# Replacements in a nanobody against a HIT domain-containing protein

The target was a HIT domain-containing protein from Pseudomonadota.

Target sequence: MHKPFELDRQLLADTLPVGDLPMCRVLLMNDSRYPWLVLVPRRSGLVELDALDRHDRIAVMDDVHCATGALRRACSIDKINLGALGNVVRQLHLHVIGRTHADRAWPAPVWGNGSAIAYPQDAASTRVSTLAGYLAVTRDFRVTEGD

Starting nanobody, numbered sequentially along the chain: QVQLVESGGGPVEAGGSLRLSCAASGRDVSGYNLAWFRQAPGKEREFLSVLNWIAGKTSIADSVKGRFTMSRDPAKITVYLQMNGLKPEDTAVYYCAARPPMGFLPFDRPESYGDWGQGTQVTVSS

Co-folded model of the target and the binder:
Amino acid sequence: MHKPFELDRQLLADTLPVGDLPMCRVLLMNDSRYPWLVLVPRRSGLVELDALDRHDRIAVMDDVHCATGALRRACSIDKINLGALGNVVRQLHLHVIGRTHADRAWPAPVWGNGSAIAYPQDAASTRVSTLAGYLAVTRDFRVTEGD
Amino acid sequence: QVQLVESGGGPVEAGGSLRLSCAASGRDVSGYNLAWFRQAPGKEREFLSVLNWIAGKTSIADSVKGRFTMSRDPAKITVYLQMNGLKPEDTAVYYCAARPPMGFLPFDRPESYGDWGQGTQVTVSS
């Protein structure tokens, strides 16, 4: 049988679980400097976006749309950055990052710009709960176990 | 800086079990990854496990999966390594290490960790 979907160990180490949209596992990057979601399509062995068929690529982008909406409702945002890098973590994952003109890296990308500042525990719980609430406007969202 | 103090090492017979402890202090570790490594004489440090403190999630190296488990006690700010089915090749100094979230830096590389304990010796007799 095919291998079930498993989240990359590096993503597990660096993120906080939020929940599942129809196609993607939703994670919060543990960096309080930016409201930063990471979306991981739940397909075993998936490394690149172009390995998905058209139907699944559309599902991924619909999830990005939902994630963007949740960020805008939870935070003041001047611009959304969308990216997929993958030089360290091969598992396909898409970054959806809320940016403001006052944020630390503006106007540069967030990568390579200073050190991450982890969430304090209470702030992490609050942001996860808030984002999960806004994502739940879609009927297919499910909260990650142990959130 | 995070200060880390390992304990619980010592001699043990093959097939036996040992639980190592690592007490963390010096600053709030709630955003940190805490990890276990080991180093046998003449060898490089080997990754064993890592814990994302806030999420409470662990990852275990394949070489020890099924025999070793990592856990935490939030009240004591302590992580544990439970080692079962010990073999002579598990003989090493066991180190606790800490890092803040590093984004895309590999969690299984010793170079990714900025804070280390002094280690505790585990010796497994045949």

All structures and binding effects described here were predicted by computation, and none was measured experimentally.

## Glycine in place of Arg99

Arg99, in the nanobody's CDR3, formed a salt bridge with target Asp14. With glycine there, the variant was predicted to bind worse and was dropped. It could not be placed reliably on the target, possibly because the charge pair was gone and the loop more flexible.

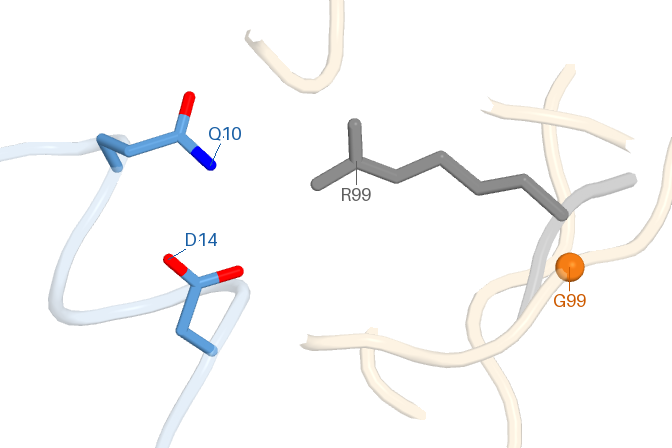
Glycine (new, orange) in place of Arg99 (old, gray), with target Gln10 and Asp14 (blue). Dashes in these pictures mark polar contacts in a single prediction; the text follows the consensus of the predictions, so the two can differ.

## Leucine in place of Phe104

Phe104 in CDR3 only grazed target Val88. Leucine improved the modelled interface, and this variant became the parent sequence. Leu104 was just as peripheral, but binder Met102 gained contacts with target Asp14 and Met29, including a backbone hydrogen bond to Asp14. The benefit may have come indirectly, from how the loop settled.

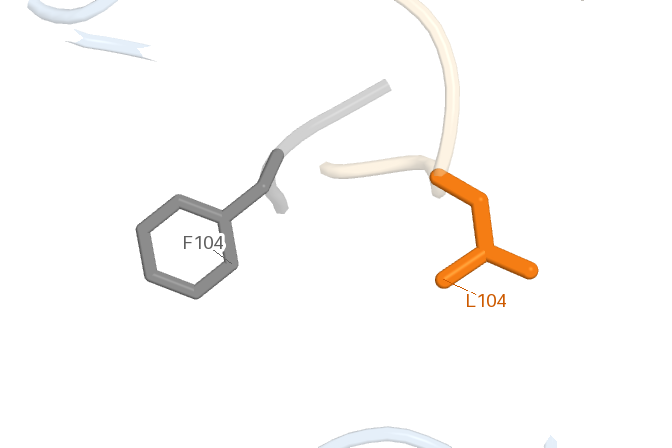
Leucine in place of Phe104, with the earlier binder laid onto the new pose.

## Phenylalanine in place of Pro101

Pro101 in CDR3 rested against target Asn30 and Ala118. The phenylalanine variant was predicted to bind far worse and was discarded. No dependable pose emerged. An aromatic ring may have been too bulky, or the loop may have needed proline's rigidity.

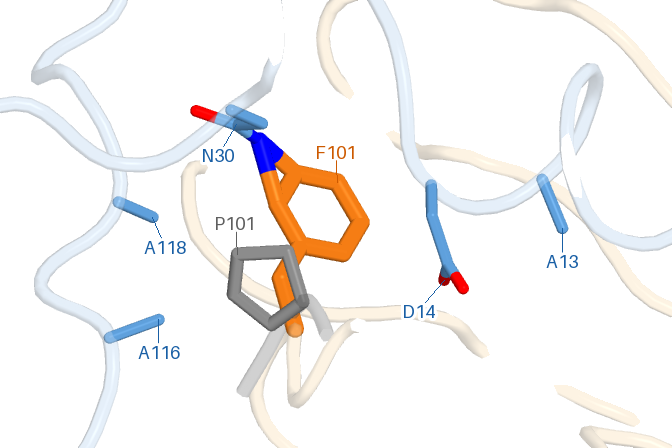
Phenylalanine in place of Pro101, with target Asp14, Asn30 and Ala118.

## Leucine in place of Ile54

Ile54 in CDR2 lay against target Leu16, Gln121 and Ala124. With leucine, the nanobody was predicted to bind better, and the replacement joined Leu104 in the parent sequence. Leu54 kept those neighbours and added target Tyr119, while binder Met102 reached target Asp31. Branching farther from the backbone probably suited this partly hydrophobic patch.

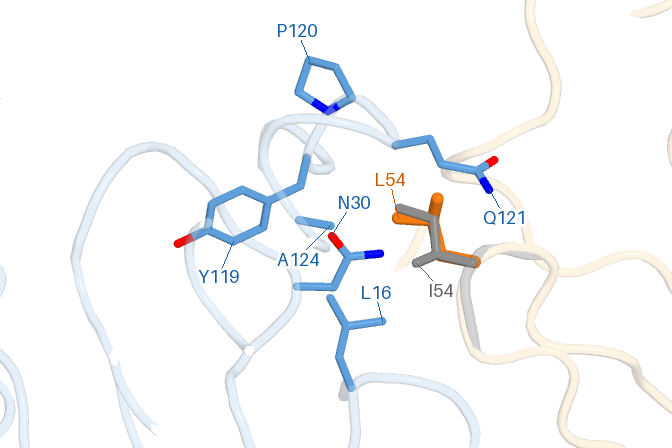
Leucine in place of Ile54, with target Leu16, Tyr119, Gln121 and Ala124.

## Asparagine in place of Ser30

Ser30 in CDR1 made only glancing contact with target Tyr119 and Gln121. Asparagine left predicted binding essentially unchanged and was not retained. It formed a hydrogen bond to target Gln121, but such a bond at an interface edge may merely replace one to water.

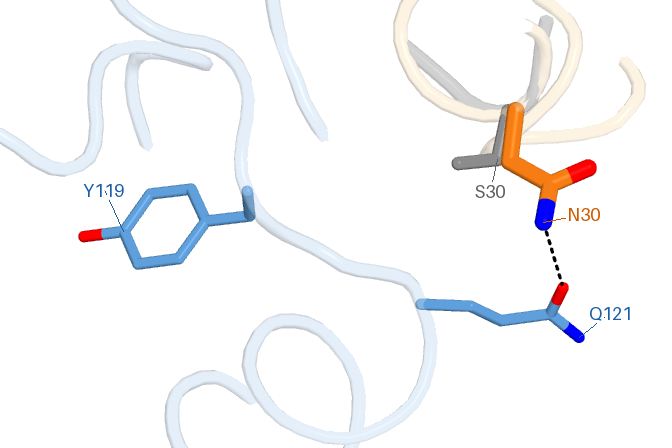
Asparagine in place of Ser30, with target Tyr119 and Gln121.

## Histidine in place of Arg99

In the parent sequence, Arg99 now just brushed target Gln10 and Asp14. The modelled interface deteriorated sharply with histidine, so arginine stayed. The variant's placement was uncertain. Shorter and mostly neutral, histidine was probably a poor substitute for a long, positive side chain near an aspartate.

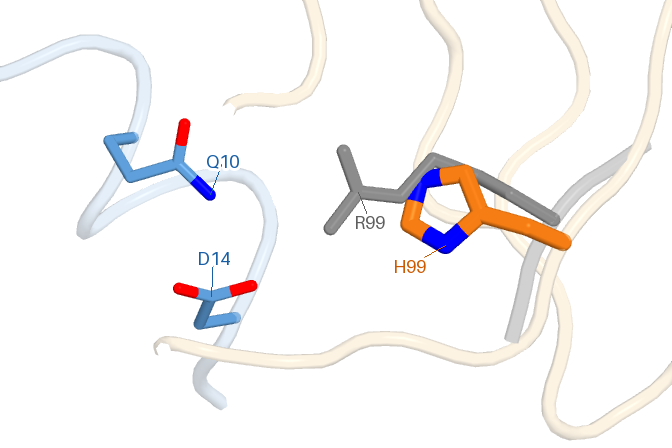
Histidine in place of Arg99, with target Gln10 and Asp14.

## Glycine in place of Ser59

Ser59 in CDR2 sat against target Arg9. The glycine variant was predicted to bind much worse and was set aside. Its contacts could not be modelled reliably. Removing the side chain may have left a gap and loosened the strand beside binder Ile60, whose backbone had bonded to target Arg9 in the starting design.

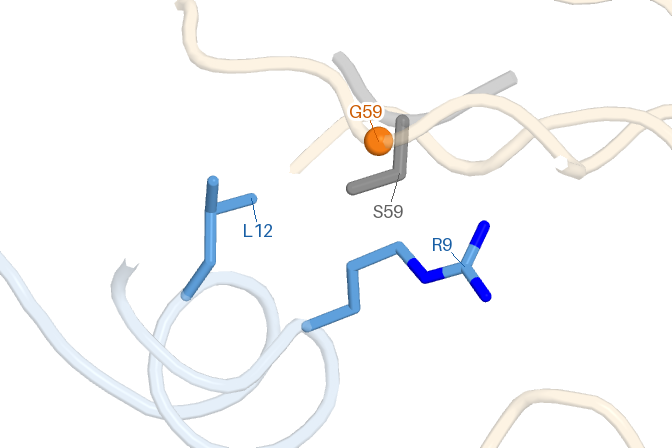
Glycine in place of Ser59, with target Arg9 and Leu12.

## Arginine in place of Asn52

Asn52 in CDR2 hydrogen-bonded to the backbone of target Leu12, Ala13 and Thr15 and pressed against Ala13. Arginine made the modelled interface deteriorate severely and was not kept. No convincing complex was predicted. Asparagine's compact amide can both donate and accept hydrogen bonds, a role the much longer arginine probably could not fill.

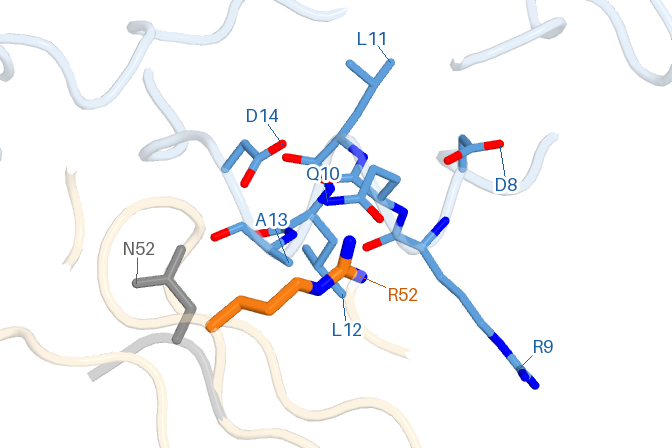
Arginine in place of Asn52, laid onto the earlier design's pose, with target Asp8 through Asp14.

## Serine in place of Arg99

Serine replaced binder Arg99, which lay at the fringe of target Gln10 and Asp14. This variant was predicted to bind far worse, leaving the parent sequence as it was. Ser99 found no consistent partner. Binder Met102 lost its hydrogen bond and packing with target Asp14, and binder Pro101 lost target Ala118, although binder Leu105 gained a backbone hydrogen bond to target Gln10. Together with the glycine and histidine results, this suggested that arginine helped position CDR3 as well as supplying charge.

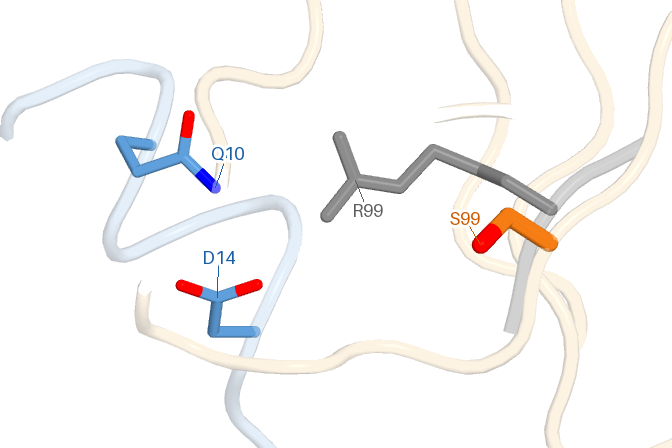
Serine in place of Arg99, with target Gln10 and Asp14.

## Glutamate in place of Ser59

Glutamate introduced a negative charge where binder Ser59 met target Arg9. The modelled interface deteriorated greatly, and serine was retained. With no trustworthy pose, there was no evidence of a salt bridge. Fit may have mattered more here than charge complementarity.

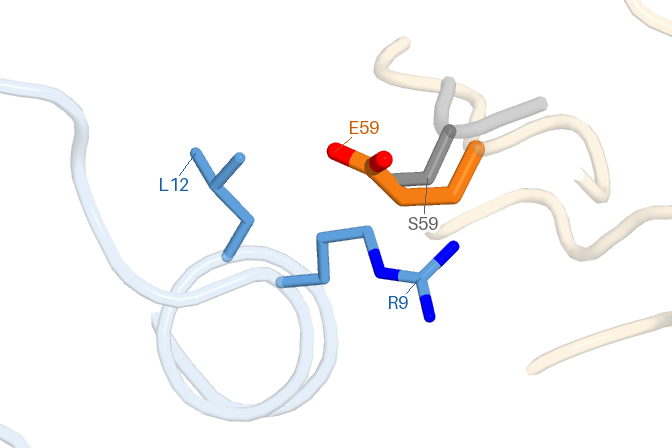
Glutamate in place of Ser59, with target Arg9 and Leu12.

## Tyrosine in place of Pro101

Tyrosine took the position of binder Pro101, which contacted target Asn30 and Ala118. Predicted binding became much worse, and the variant was dropped. As with phenylalanine, the binding arrangement was unresolved, consistent with either excess bulk or the loss of proline's backbone constraint.

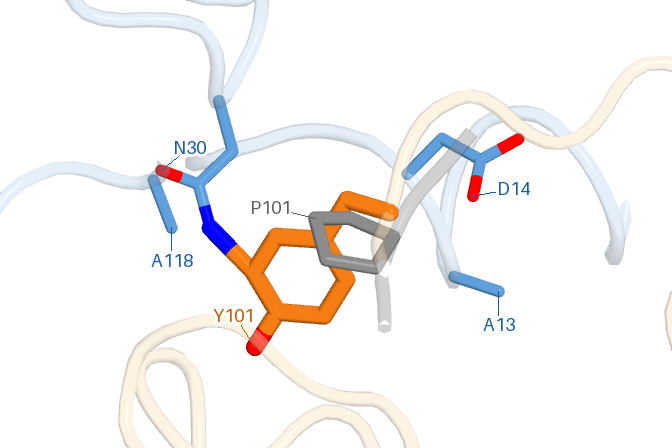
Tyrosine in place of Pro101, with target Ala13, Asp14, Asn30 and Ala118.

## Glycine in place of Leu54

Binder Leu54 nestled among target Leu16, Tyr119, Gln121 and Ala124. With glycine, the nanobody was predicted to bind far worse, so leucine remained. The variant could not be positioned with any certainty. It had presumably lost the hydrophobic packing that both isoleucine and leucine provided.

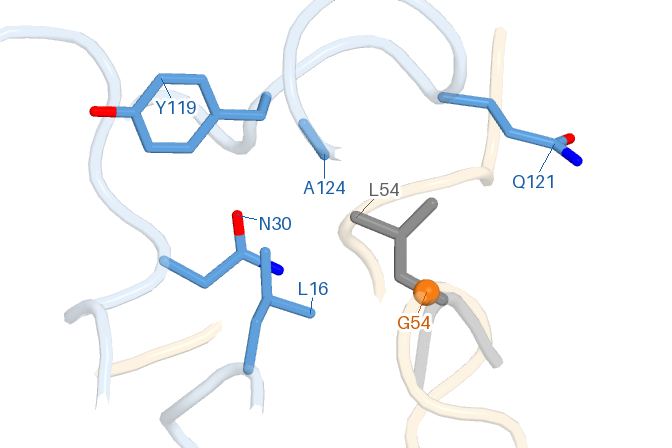
Glycine in place of Leu54, with target Leu16, Tyr119, Gln121 and Ala124.

## Isoleucine in place of Gly31

Gly31 in CDR1 skimmed target Asn30 and Ala118. The modelled interface deteriorated with isoleucine, which was not carried forward. Ile31 did settle against target Ala118, so the contacts did not explain the result. A branched side chain may have strained a loop shape that glycine allowed.

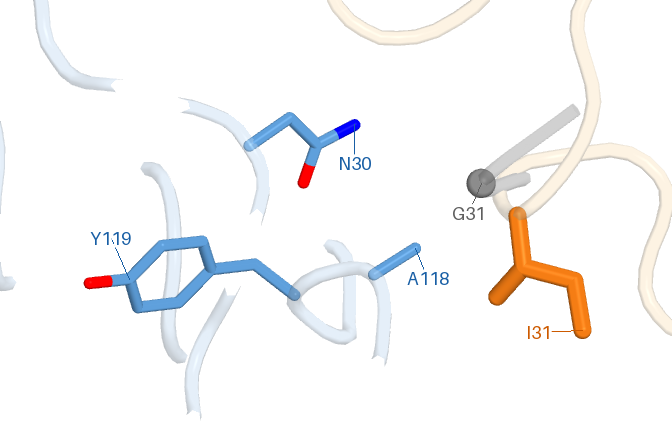
Isoleucine in place of Gly31, with target Asn30, Ala118 and Tyr119.

## Leucine in place of Ser59

Leucine put a larger, nonpolar side chain where binder Ser59 touched target Arg9. The variant was predicted to bind worse and was not adopted. Leu59 contacted target Arg9 and Leu12, binder Gly31 gained a backbone hydrogen bond to target Asn30, and binder Lys65 no longer lay near the like-charged Arg9. However, binder Met102 lost its hydrogen bond and packing with target Asp14, which may have outweighed those gains.

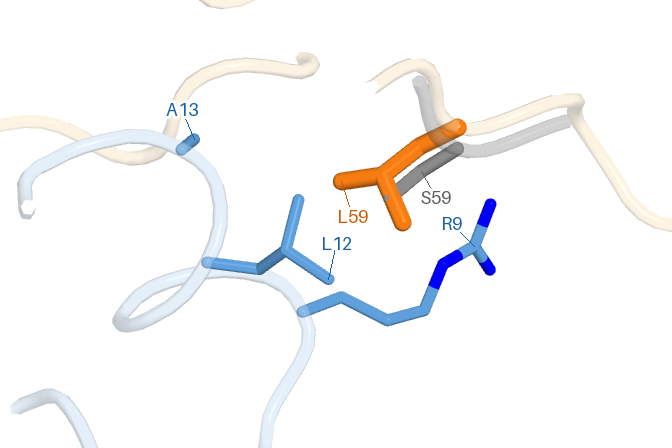
Leucine in place of Ser59, with target Arg9, Leu12 and Ala13.

## Valine in place of Phe107

Phe107 in CDR3 leaned on target Arg9, Gln10 and Ala13, with a backbone hydrogen bond to Gln10. Valine improved the modelled interface greatly and entered the parent sequence. Val107 preserved all those contacts. Binder Phe47 and Val50 now met target Arg9, and binder Lys57 hydrogen-bonded to the backbone of target Glu145. Target Arg9 lost its salt bridge with binder Asp62 but also its proximity to the positive binder Lys65. The smaller side chain probably made room for Arg9 to lie more snugly against the nanobody.

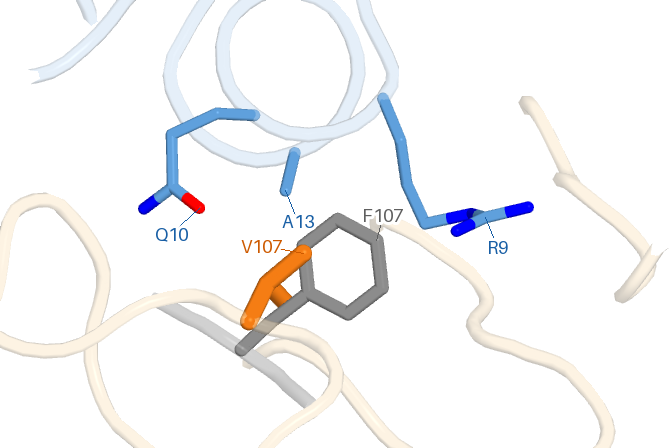
Valine in place of Phe107, with target Arg9, Gln10 and Ala13.

## The combined replacements

The best design carried leucine in place of Ile54, leucine in place of Phe104 and valine in place of Phe107. It was predicted to bind far better than the starting nanobody, and its interface was modelled with confidence.

Final sequence: QVQLVESGGGPVEAGGSLRLSCAASGRDVSGYNLAWFRQAPGKEREFLSVLNWLAGKTSIADSVKGRFTMSRDPAKITVYLQMNGLKPEDTAVYYCAARPPMGLLPVDRPESYGDWGQGTQVTVSS

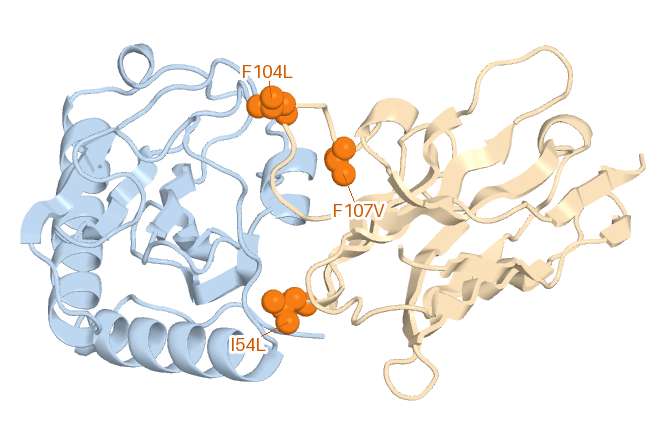
The final complex, with the target pale blue, the binder pale orange and its Leu54, Leu104 and Val107 side chains as orange spheres.

## What the predictions favored for this target

The modelled interface centred on the target stretch from Arg9 to Leu16. Binder Asn33 and Asn52 offered short amides to its backbone, while binder Arg99 and the Met102 backbone engaged target Asp14. Target Arg9 was surrounded by binder Phe47, Val50, Ser59 and Val107, with a backbone hydrogen bond from binder Ile60 and a salt bridge to binder Asp108.

On the binder, the predictions favored asparagine at 52, a small polar serine at 59, a long positive arginine at 99 and proline at 101. They preferred aliphatic side chains elsewhere: leucine at 54 against target Leu16 and Tyr119, compact valine at 107 beside target Arg9, and leucine at 104, apparently for its effect on CDR3.

They disfavored aromatic rings at 101, arginine at 52, isoleucine at 31, larger side chains at 59, shorter ones at 99, and glycine at 54 or 59. An added contact alone did not ensure better predicted binding, and both variants seen to lose the link between binder Met102 and target Asp14 were predicted to bind worse.